# Fitting a nanobody to a Shewanella solute-binding protein

A surface that mixes charged, polar and oily side chains poses a chemical problem: a binder must displace water from it and compensate each polar group it buries. Here that surface belongs to a Shewanella solute-binding protein family 3/N-terminal domain-containing protein, and the binder is a 125-residue nanobody. All structures are predicted, and all changes in binding are computed from them rather than measured.

Target sequence: MSVSITHAEPFYVDAIEYPPYLIQQQTDRGEAFAKLSQAMTSSGFEVTANFLSSARVHKKLVNQDWCASFVPPFETKKNHKLVPLYDDILELKLHRLVQPSQFTGDKIEGKRIAQLRMMQPAGVIKQFSDNGAKLFNVESIQQGTYLLIKKRVDYVYADLHSITYAANQLGFPLEQIQSSTTVFRRFPIGVWINTSCPLSQKILNHLDSKGFKAL

Starting nanobody: EVQLVESGGGLVQPGGSLRLSCAASGFIIEDYNMAWFRQAPGKEREGVSGIQVFNGKTYYADSVKGRFTISSDNAKNTVYLQMNSLRPEDTAVYYCARGFGGLSSELDPDDIDYWGKGTLVTVSS

A model of the two together, with the target as the first chain:
């Protein structure tokens, strides 16, 4: 009679392709998943990233059909807890091919903006379309960066780290990409936990014991 | 006006091969992800293969992996599905699809914004 470690409880975390943080076809699934997985060592849980398109994750967030997610919900509710995995804050900006003029990011009317696809535009994405931007749906920042380089879009909506990673993977000089001075959204890099799920408190307690406190 | 026109379907013996083509117009395939789906009689439409055209990354359903190959010819704005070692269970209407690109773990119809008319593949025993 022996206790088998193969009885570890499954812990699924919804994820999207967002290099370098989340990479479906990389063994460690990217920096953010690797950090979460390491923090969950010896927890009695087996952590698995559930990679979905951006639109499908957002649909689950809206429908309250999720337990854990790397993607922030649009409307934070009292039963939603963020556990930061990093000290840094993600800043979402517009990025364009370099031009001599200052890039504030405020003039978007008529501009084509690559952005991660949503079922229906919400938040900042909706503000872009409401202010006359033409949305170009992409499934990854790599795709958006490719389109920018090919001049199929005018801007990419992303954080600087993801744009930097994408440009490097495409062999494109970072000096030819210009980021807006306007920051459109800020949030910590982390995992969101829905406390309506039965195992949420055990997960939150374990993460806290490893120094990853919920906000 | 986006159009996807499939061709190359037909009747083939088990173990045989077919090459499907999907000629695209109204957009540049390199800017999108492209996919093949199939629907057997009485079954739901299922993902077969996909390609992120800009970087060449490909996806295959487990049931076709090693037998089917997706590819593109950007100059002809055309996507291909090479189907080898065909089996009776591969009998279906095959649809070309334009999407924003499924993640590598699955091909989901919710990620498709244009469908072709389909081409019938029959593998008779």
């Amino acid at each position: 009679m022996s206790v088998s470690i193969t009885h570890a409880e499954p812990f699924y975390v919804d994820a999207i392709e967002y290099p370098p943080y989340l990479i479906q076809q990389q063994t460690d699934r990217g920096e953010a998943f690797a950090k979460l997985s390491q923090a969950m060592t010896s927890s009695g849980f087996e952590v698995t990233a559930n990679f979905l398109s951006s639109a499908r994750v957002h649909k689950k967030l809206v429908n309250q059909d999720w337990c854990a997610s790397f993607v922030p919900p649009f409307e934070t509710k009292k039963n939603h807890k963020l556990v930061p995995l990093y000290d840094d804050i993600l800043e979402l900006k517009l990025h364009r091919l370099v031009q001599p003029s200052q890039f504030t990011g405020d003039k978007i009317e008529g501009k084509r903006i690559a952005q991660l696809r949503m079922m229906q535009p919400a938040g900042v994405i909706k503000q872009f379309s409401d202010n006359g931007a033409k949305l170009f749906n992409v499934e990854s920042i790599q795709q958006g960066t490719y389109l920018l380089i090919k001049k199929r879009v005018d801007y990419v909506y992303a954080d600087l780290h993801s744009i930097t990673y994408a440009a490097n993977q495409l062999g494109f000089p970072l000096e030819q990409i210009q980021s807006s001075t306007t920051v459109f959204r800020r949030f910590p890099i982390g995992v969101w936990i829905n406390t309506s799920c039965p195992l949420s408190q055990k997960i939150l307690n374990h993460l806290d014991s490893k120094g990853f406190k919920a906000l | 006006e986006v159009q996807l026109v499939e061709s190359g379907g037909g009747l083939v013996q088990p173990g045989g091969s077919l090459r499907l083509s999907c000629a695209a117009s109204g957009f540049i395939i390199e800017d999108y992800n492209m996919a093949w789906f199939r629907q057997a009689p009485g079954k739901e439409r299922e993902g077969v293969s996909g390609i992120q055209v800009f970087n060449g990354k490909t996806y295959y359903a487990d049931s076709v992996k090693g037998r089917f190959t997706i590819s593109s010819d950007n100059a002809k704005n055309t996507v291909y599905l090479q189907m080898n070692s065909l089996r009776p269970e591969d009998t279906a209407v095959y649809y070309c699809a334009r999407g924003f690109g499924g993640l590598s773990s699955e091909l989901d119809p919710d990620d498709i914004d244009y469908w072709g008319k389909g081409t019938l593949v029959t593998v008779s025993s």

Numbering runs sequentially along each chain, without an antibody scheme. Mutations are always in the nanobody, whose binding loops are CDR1, CDR2 and CDR3. Each variant is made from, and compared with, the best design so far, called the template.

## CDR1 and CDR2 beside a target helix

What does I28R+F54R do to binding? It greatly impairs predicted binding, so the template stays. In CDR2, F54 lies against the target's helical Q142, Q143 and Y146, while I28 in CDR1 only grazes target R152. The variant cannot be placed reliably. Trading an aromatic face for a charge is a plausible cause, though the two mutations are not separated.

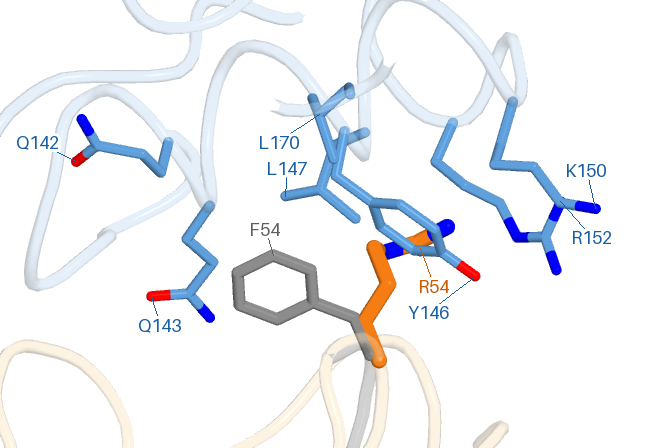
F54R is overlaid on the earlier pose near target Q142, Q143, Y146 and R152, with the old side chain gray, the new one orange and target residues blue. Here and below, any dashes link polar atoms that lie close in one sampled model; the text follows the consensus of the predictions, so the two can differ.

## CDR3 and the target's basic residues

Is F100D likely to make the nanobody stickier? Yes, it is predicted to be stickier, and it becomes the template. F100 in CDR3 rests against target R117, N137 and E139. Aspartate keeps touching R117, adds a salt bridge and a backbone hydrogen bond to it, and hydrogen-bonds to N137. Binder S104 also settles against target S53. This polar patch appears to suit a small acid better than a ring.

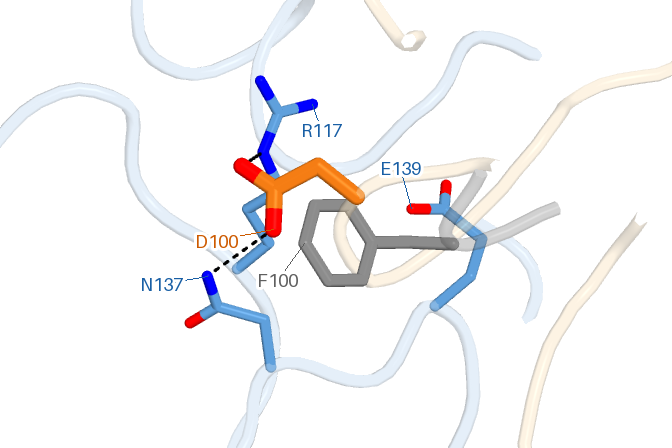
F100D is shown with target R117, N137 and E139.

True or false: would V53I+D110I cost some binding? False; modelled binding improves, and both mutations enter the template. Binder position 53, in CDR2, has no lasting target contact before or after. In CDR3, I110 keeps the backbone hydrogen bond to target R117 and adds packing against A55, R56, K59 and M119. That packing may explain the gain, since even arginine and lysine offer hydrocarbon stems, but V53I could contribute indirectly.

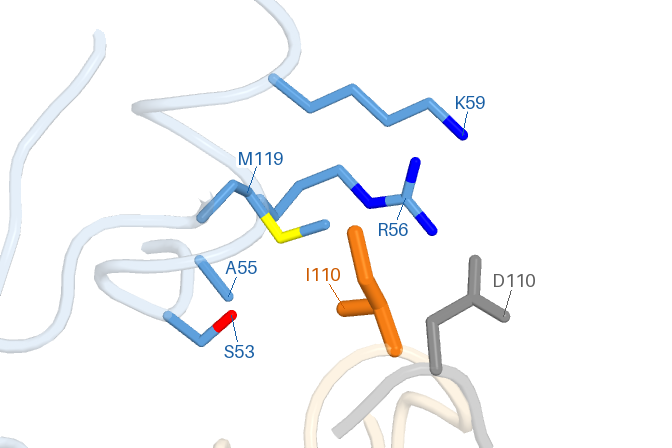
D110I is shown with target S53, A55, R56, K59 and M119.

How does I28T+I110D affect binding? It weakens computed binding and is dropped. Either residue at binder position 28 merely brushes target R152. D110 touches target R56 and forms a salt bridge with it, but gives up the packing on A55, K59 and M119. In this setting the ion pair may not repay that loss, although I28T could share the blame.

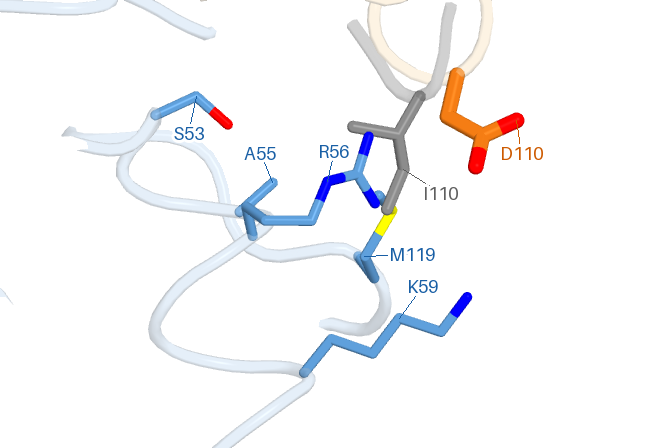
I110D appears beside target S53, A55, R56, K59 and M119.

Is D31Q likely to tighten the grip? No, the predicted grip is far weaker, and the template stands. D31 in CDR1 lies against target L147 and R152 and forms a salt bridge with the arginine. Glutamine is longer and neutral, and no dependable pose emerges with it, suggesting that the short acid is an anchor.

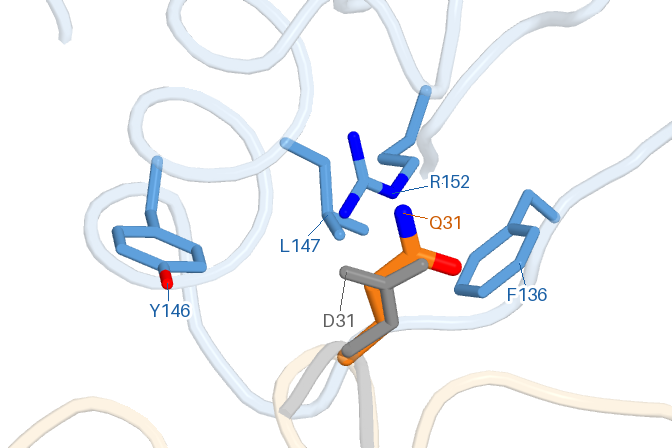
D31Q is overlaid on the earlier pose near target F136, Y146, L147 and R152.

Is it true that S104Q+D108W sacrifices binding? Yes, much of the predicted binding goes, and neither mutation is kept. In the template's CDR3, S104 sits against target S53, and D108 pairs with the charge of target R56. Both replacements are larger, so crowding is possible, but the variant's placement is too uncertain to show it.

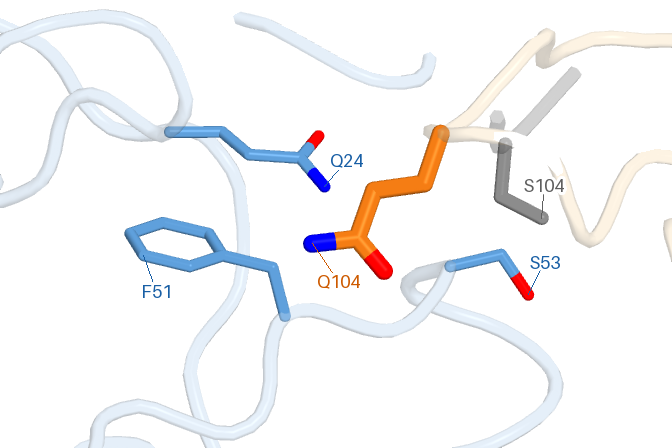
S104Q is overlaid on the earlier pose near target Q24, F51 and S53.

## CDR2 and CDR3 around the target's E139 loop and adjoining helix

What happens to binding with F54T+L103K? It falls steeply in the model, and the template is unchanged. Threonine removes the ring lying on target Q142, Q143 and Y146. L103 in CDR3 only skims target E139, and although lysine might seem a good partner for that acid, no credible complex results. The lost ring is the likelier cause, without being isolated here.

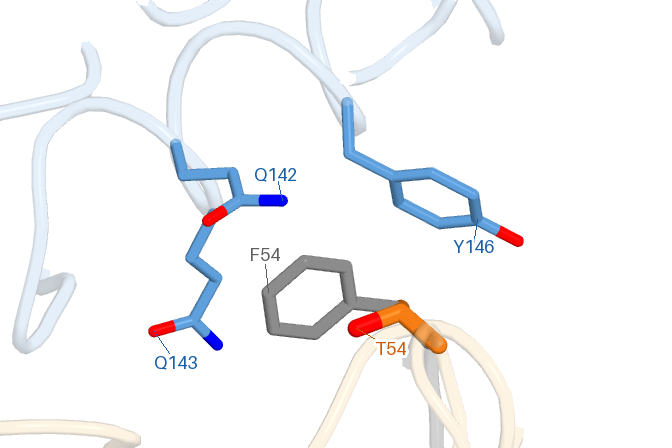
F54T is overlaid on the earlier pose near target Q142, Q143 and Y146.

Should I28T+G101A make the nanobody stickier? No, it is predicted to be far less sticky and is discarded. Binder I28 hardly reaches target R152, whereas G101 in CDR3 hydrogen-bonds to target E139, backbone to backbone. The variant has no trustworthy pose. Such a close approach may need glycine's small size or flexibility, though I28T clouds the inference.

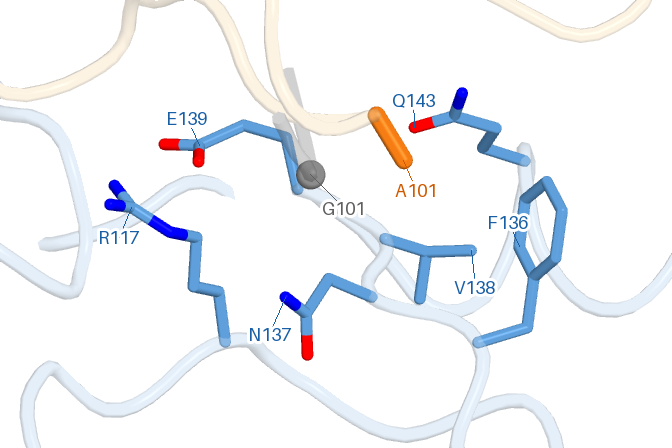
G101A is shown with target R117, F136, N137, V138, E139 and Q143.

True or false: would L103I+S105T give up binding? False; computed binding is about the same, so the template stays. In CDR3, I103 gains a backbone hydrogen bond to target E139, while T105 keeps serine's hydrogen bond to target Q24 and adds packing there. These conservative mutations seem tolerated, but their extra contacts bring no evident benefit.

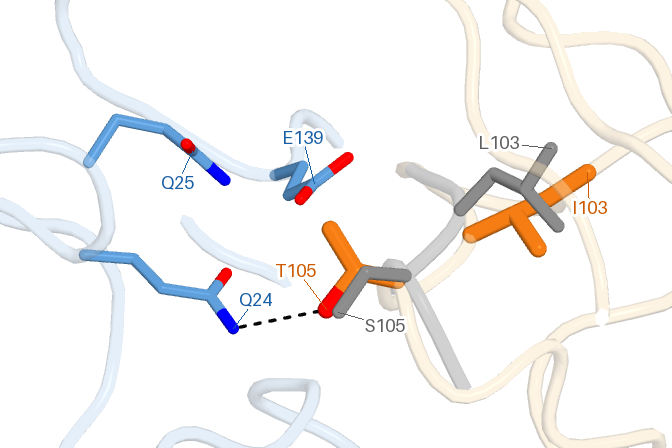
L103I+S105T is shown with target Q24, Q25 and E139.

What does N55D do to binding? It leaves predicted binding essentially unchanged and is not carried forward. Neither residue at this CDR2 position holds a steady contact with the target, so the added charge presumably has no partner.

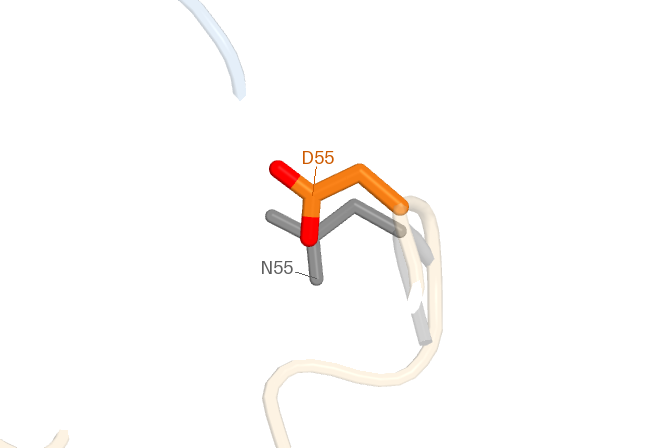
N55D is shown with no target residue close enough to draw.

Is F54V likely to improve the hold? No, the modelled hold is far weaker, and F54 stays. Valine is hydrophobic but short, and no reliable pose is found. This lone mutation suggests that covering target Q142, Q143 and Y146 takes a broad, flat side chain, consistent with the arginine and threonine variants.

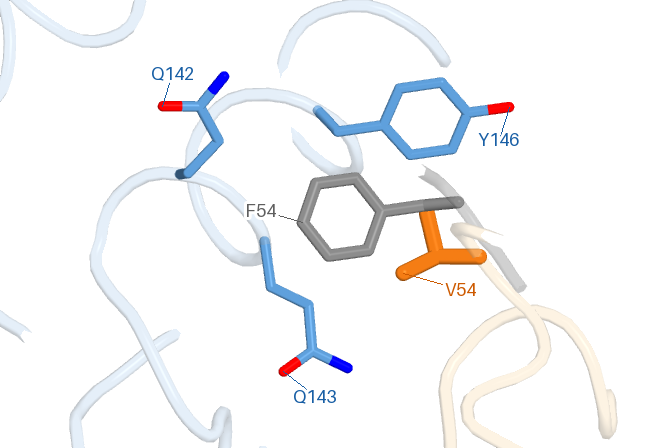
F54V is overlaid on the earlier pose near target Q142, Q143 and Y146.

## The charged contacts of CDR3 and CDR1

Is it true that G99A+I110D costs binding? Yes, predicted binding drops, and the template remains. Binder position 99 makes no persistent target contact either way. D110 exchanges isoleucine's packing and backbone hydrogen bond for a salt bridge to target K59, and binder G101 loses its bond to target E139. Either mutation might have shifted CDR3.

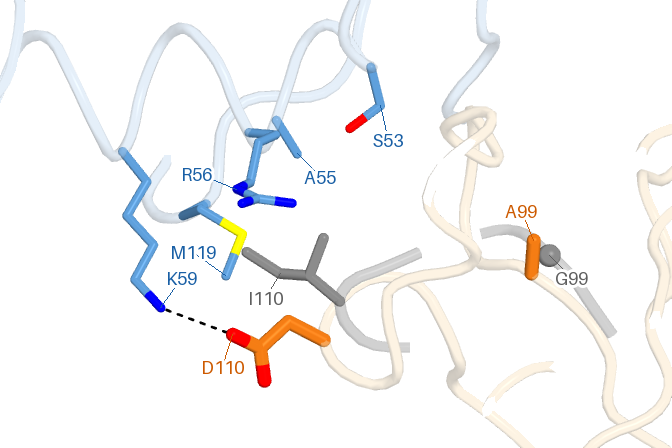
G99A+I110D is shown with target S53, A55, R56, K59 and M119.

How does G101I+I110D change binding? It severely impairs computed binding and is set aside. A branched side chain replaces the glycine that bonds to target E139, and the isoleucine covering target A55, R56, K59 and M119 is removed. No convincing pose remains. As with alanine, lack of room at binder position 101 is plausible but unproven.

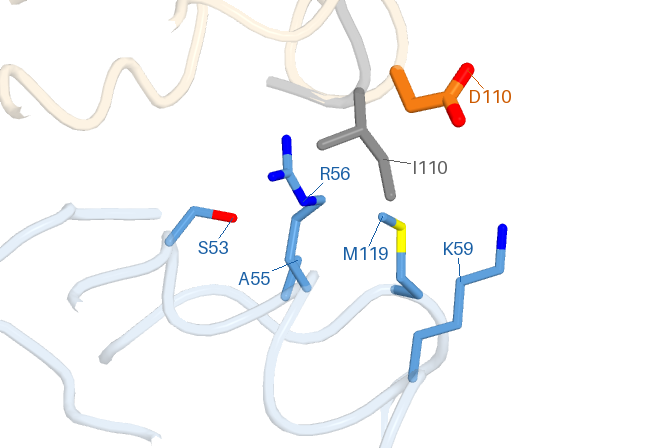
I110D is drawn with target S53, A55, R56, K59 and M119.

Is D108N+I110D likely to make the nanobody stickier? Yes, it is predicted to be stickier, and this variant becomes the template. N108 touches target R56 without the former salt bridge. D110 now forms salt bridges with both R56 and K59, lies against R56 and M119, and keeps the backbone bond to R117. Binder E106 also pairs with target R56 and touches L52, although binder D100 loses its backbone bond to R117.

The other I110D variants all retain D108 and fare worse. Neutralizing it may ease repulsion among the loop's acids and let them find better partners, though those variants each carry another mutation too.

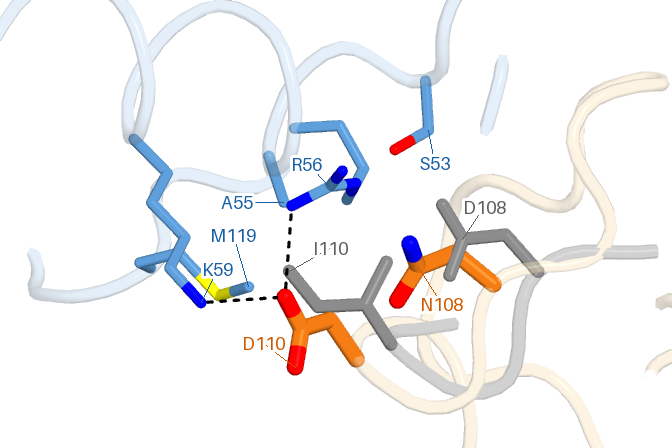
D108N+I110D is shown with target S53, A55, R56, K59 and M119.

True or false: would D100E+D111N lose binding? True; the predicted loss is large, and both aspartates stay. Each forms a salt bridge with target R117, while D100 hydrogen-bonds to target N137 and D111 to target S53. Lengthening one and neutralizing the other leaves no dependable pose, so reach, charge or both probably matter.

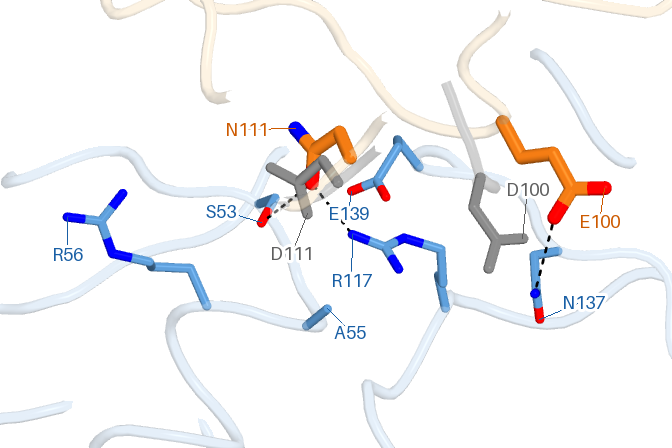
D100E+D111N is shown with target S53, R56, R117, N137 and E139.

What is the effect of G102N+N108W? It sharply reduces modelled binding and is not kept. Binder G102 lightly touches target S53, V138 and E139, whereas asparagine rests on S53. W108 still contacts target R56, but binder D110 loses its salt bridge to R56 and its packing on R56 and M119. Added bulk at either position may disturb this network.

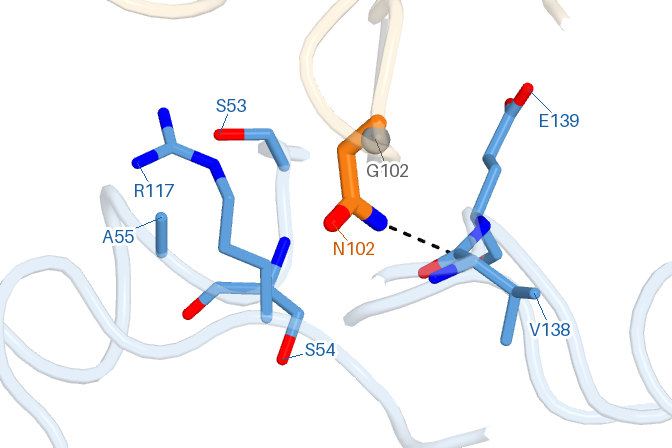
G102N is shown with target S53, S54, A55, R117, V138 and E139.

Should D31G+N108Y strengthen the hold? No, the expected hold is far weaker, and the template stands. Glycine removes the side chain that meets target L147 and R152, while tyrosine puts a ring where asparagine touches target R56. The variant cannot be positioned with confidence. Both mutations echo earlier losses, so either could be responsible.

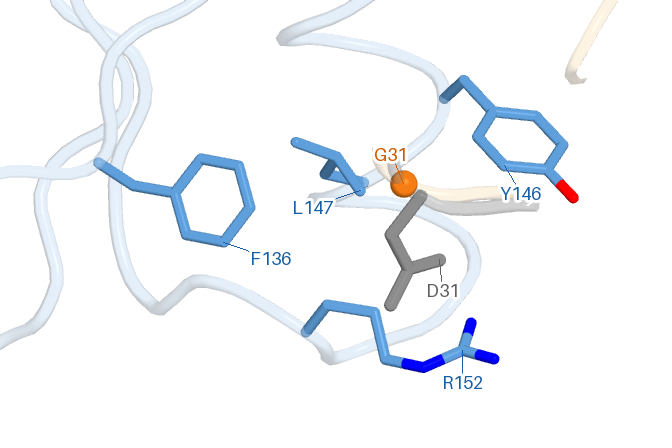
D31G is overlaid on the earlier pose near target F136, Y146, L147 and R152.

## The whole interface

The best design carries V53I+F100D+D108N, with position 110 back at its original aspartate. It is predicted to bind far better than the start, and its interface is modelled with confidence.

Final nanobody: EVQLVESGGGLVQPGGSLRLSCAASGFIIEDYNMAWFRQAPGKEREGVSGIQIFNGKTYYADSVKGRFTISSDNAKNTVYLQMNSLRPEDTAVYYCARGDGGLSSELNPDDIDYWGKGTLVTVSS

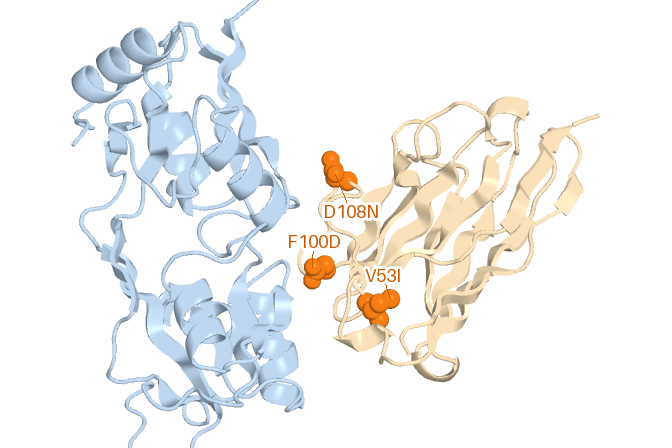
The final complex shows the target in pale blue and the nanobody in pale orange, with side chains that differ from the start as orange spheres.

The predictions favor acids placed against the target's basic residues: D31 at R152, D100 and D111 at R117, E106 at R56, and D110 at R56 and K59. Alongside D110, they favor a modest, neutral asparagine at binder position 108. They also favor the ring of F54 on the target helix and, less certainly, glycines at binder positions 101 and 102.

They argue against removing the acid at 31 or shrinking the ring at 54. Paired mutations also warn against aromatics at 108, added bulk at 104, and altering the two aspartates at target R117. Negative charge appears useful where it meets a partner, and brings no predicted gain at a position out of contact, such as binder 55.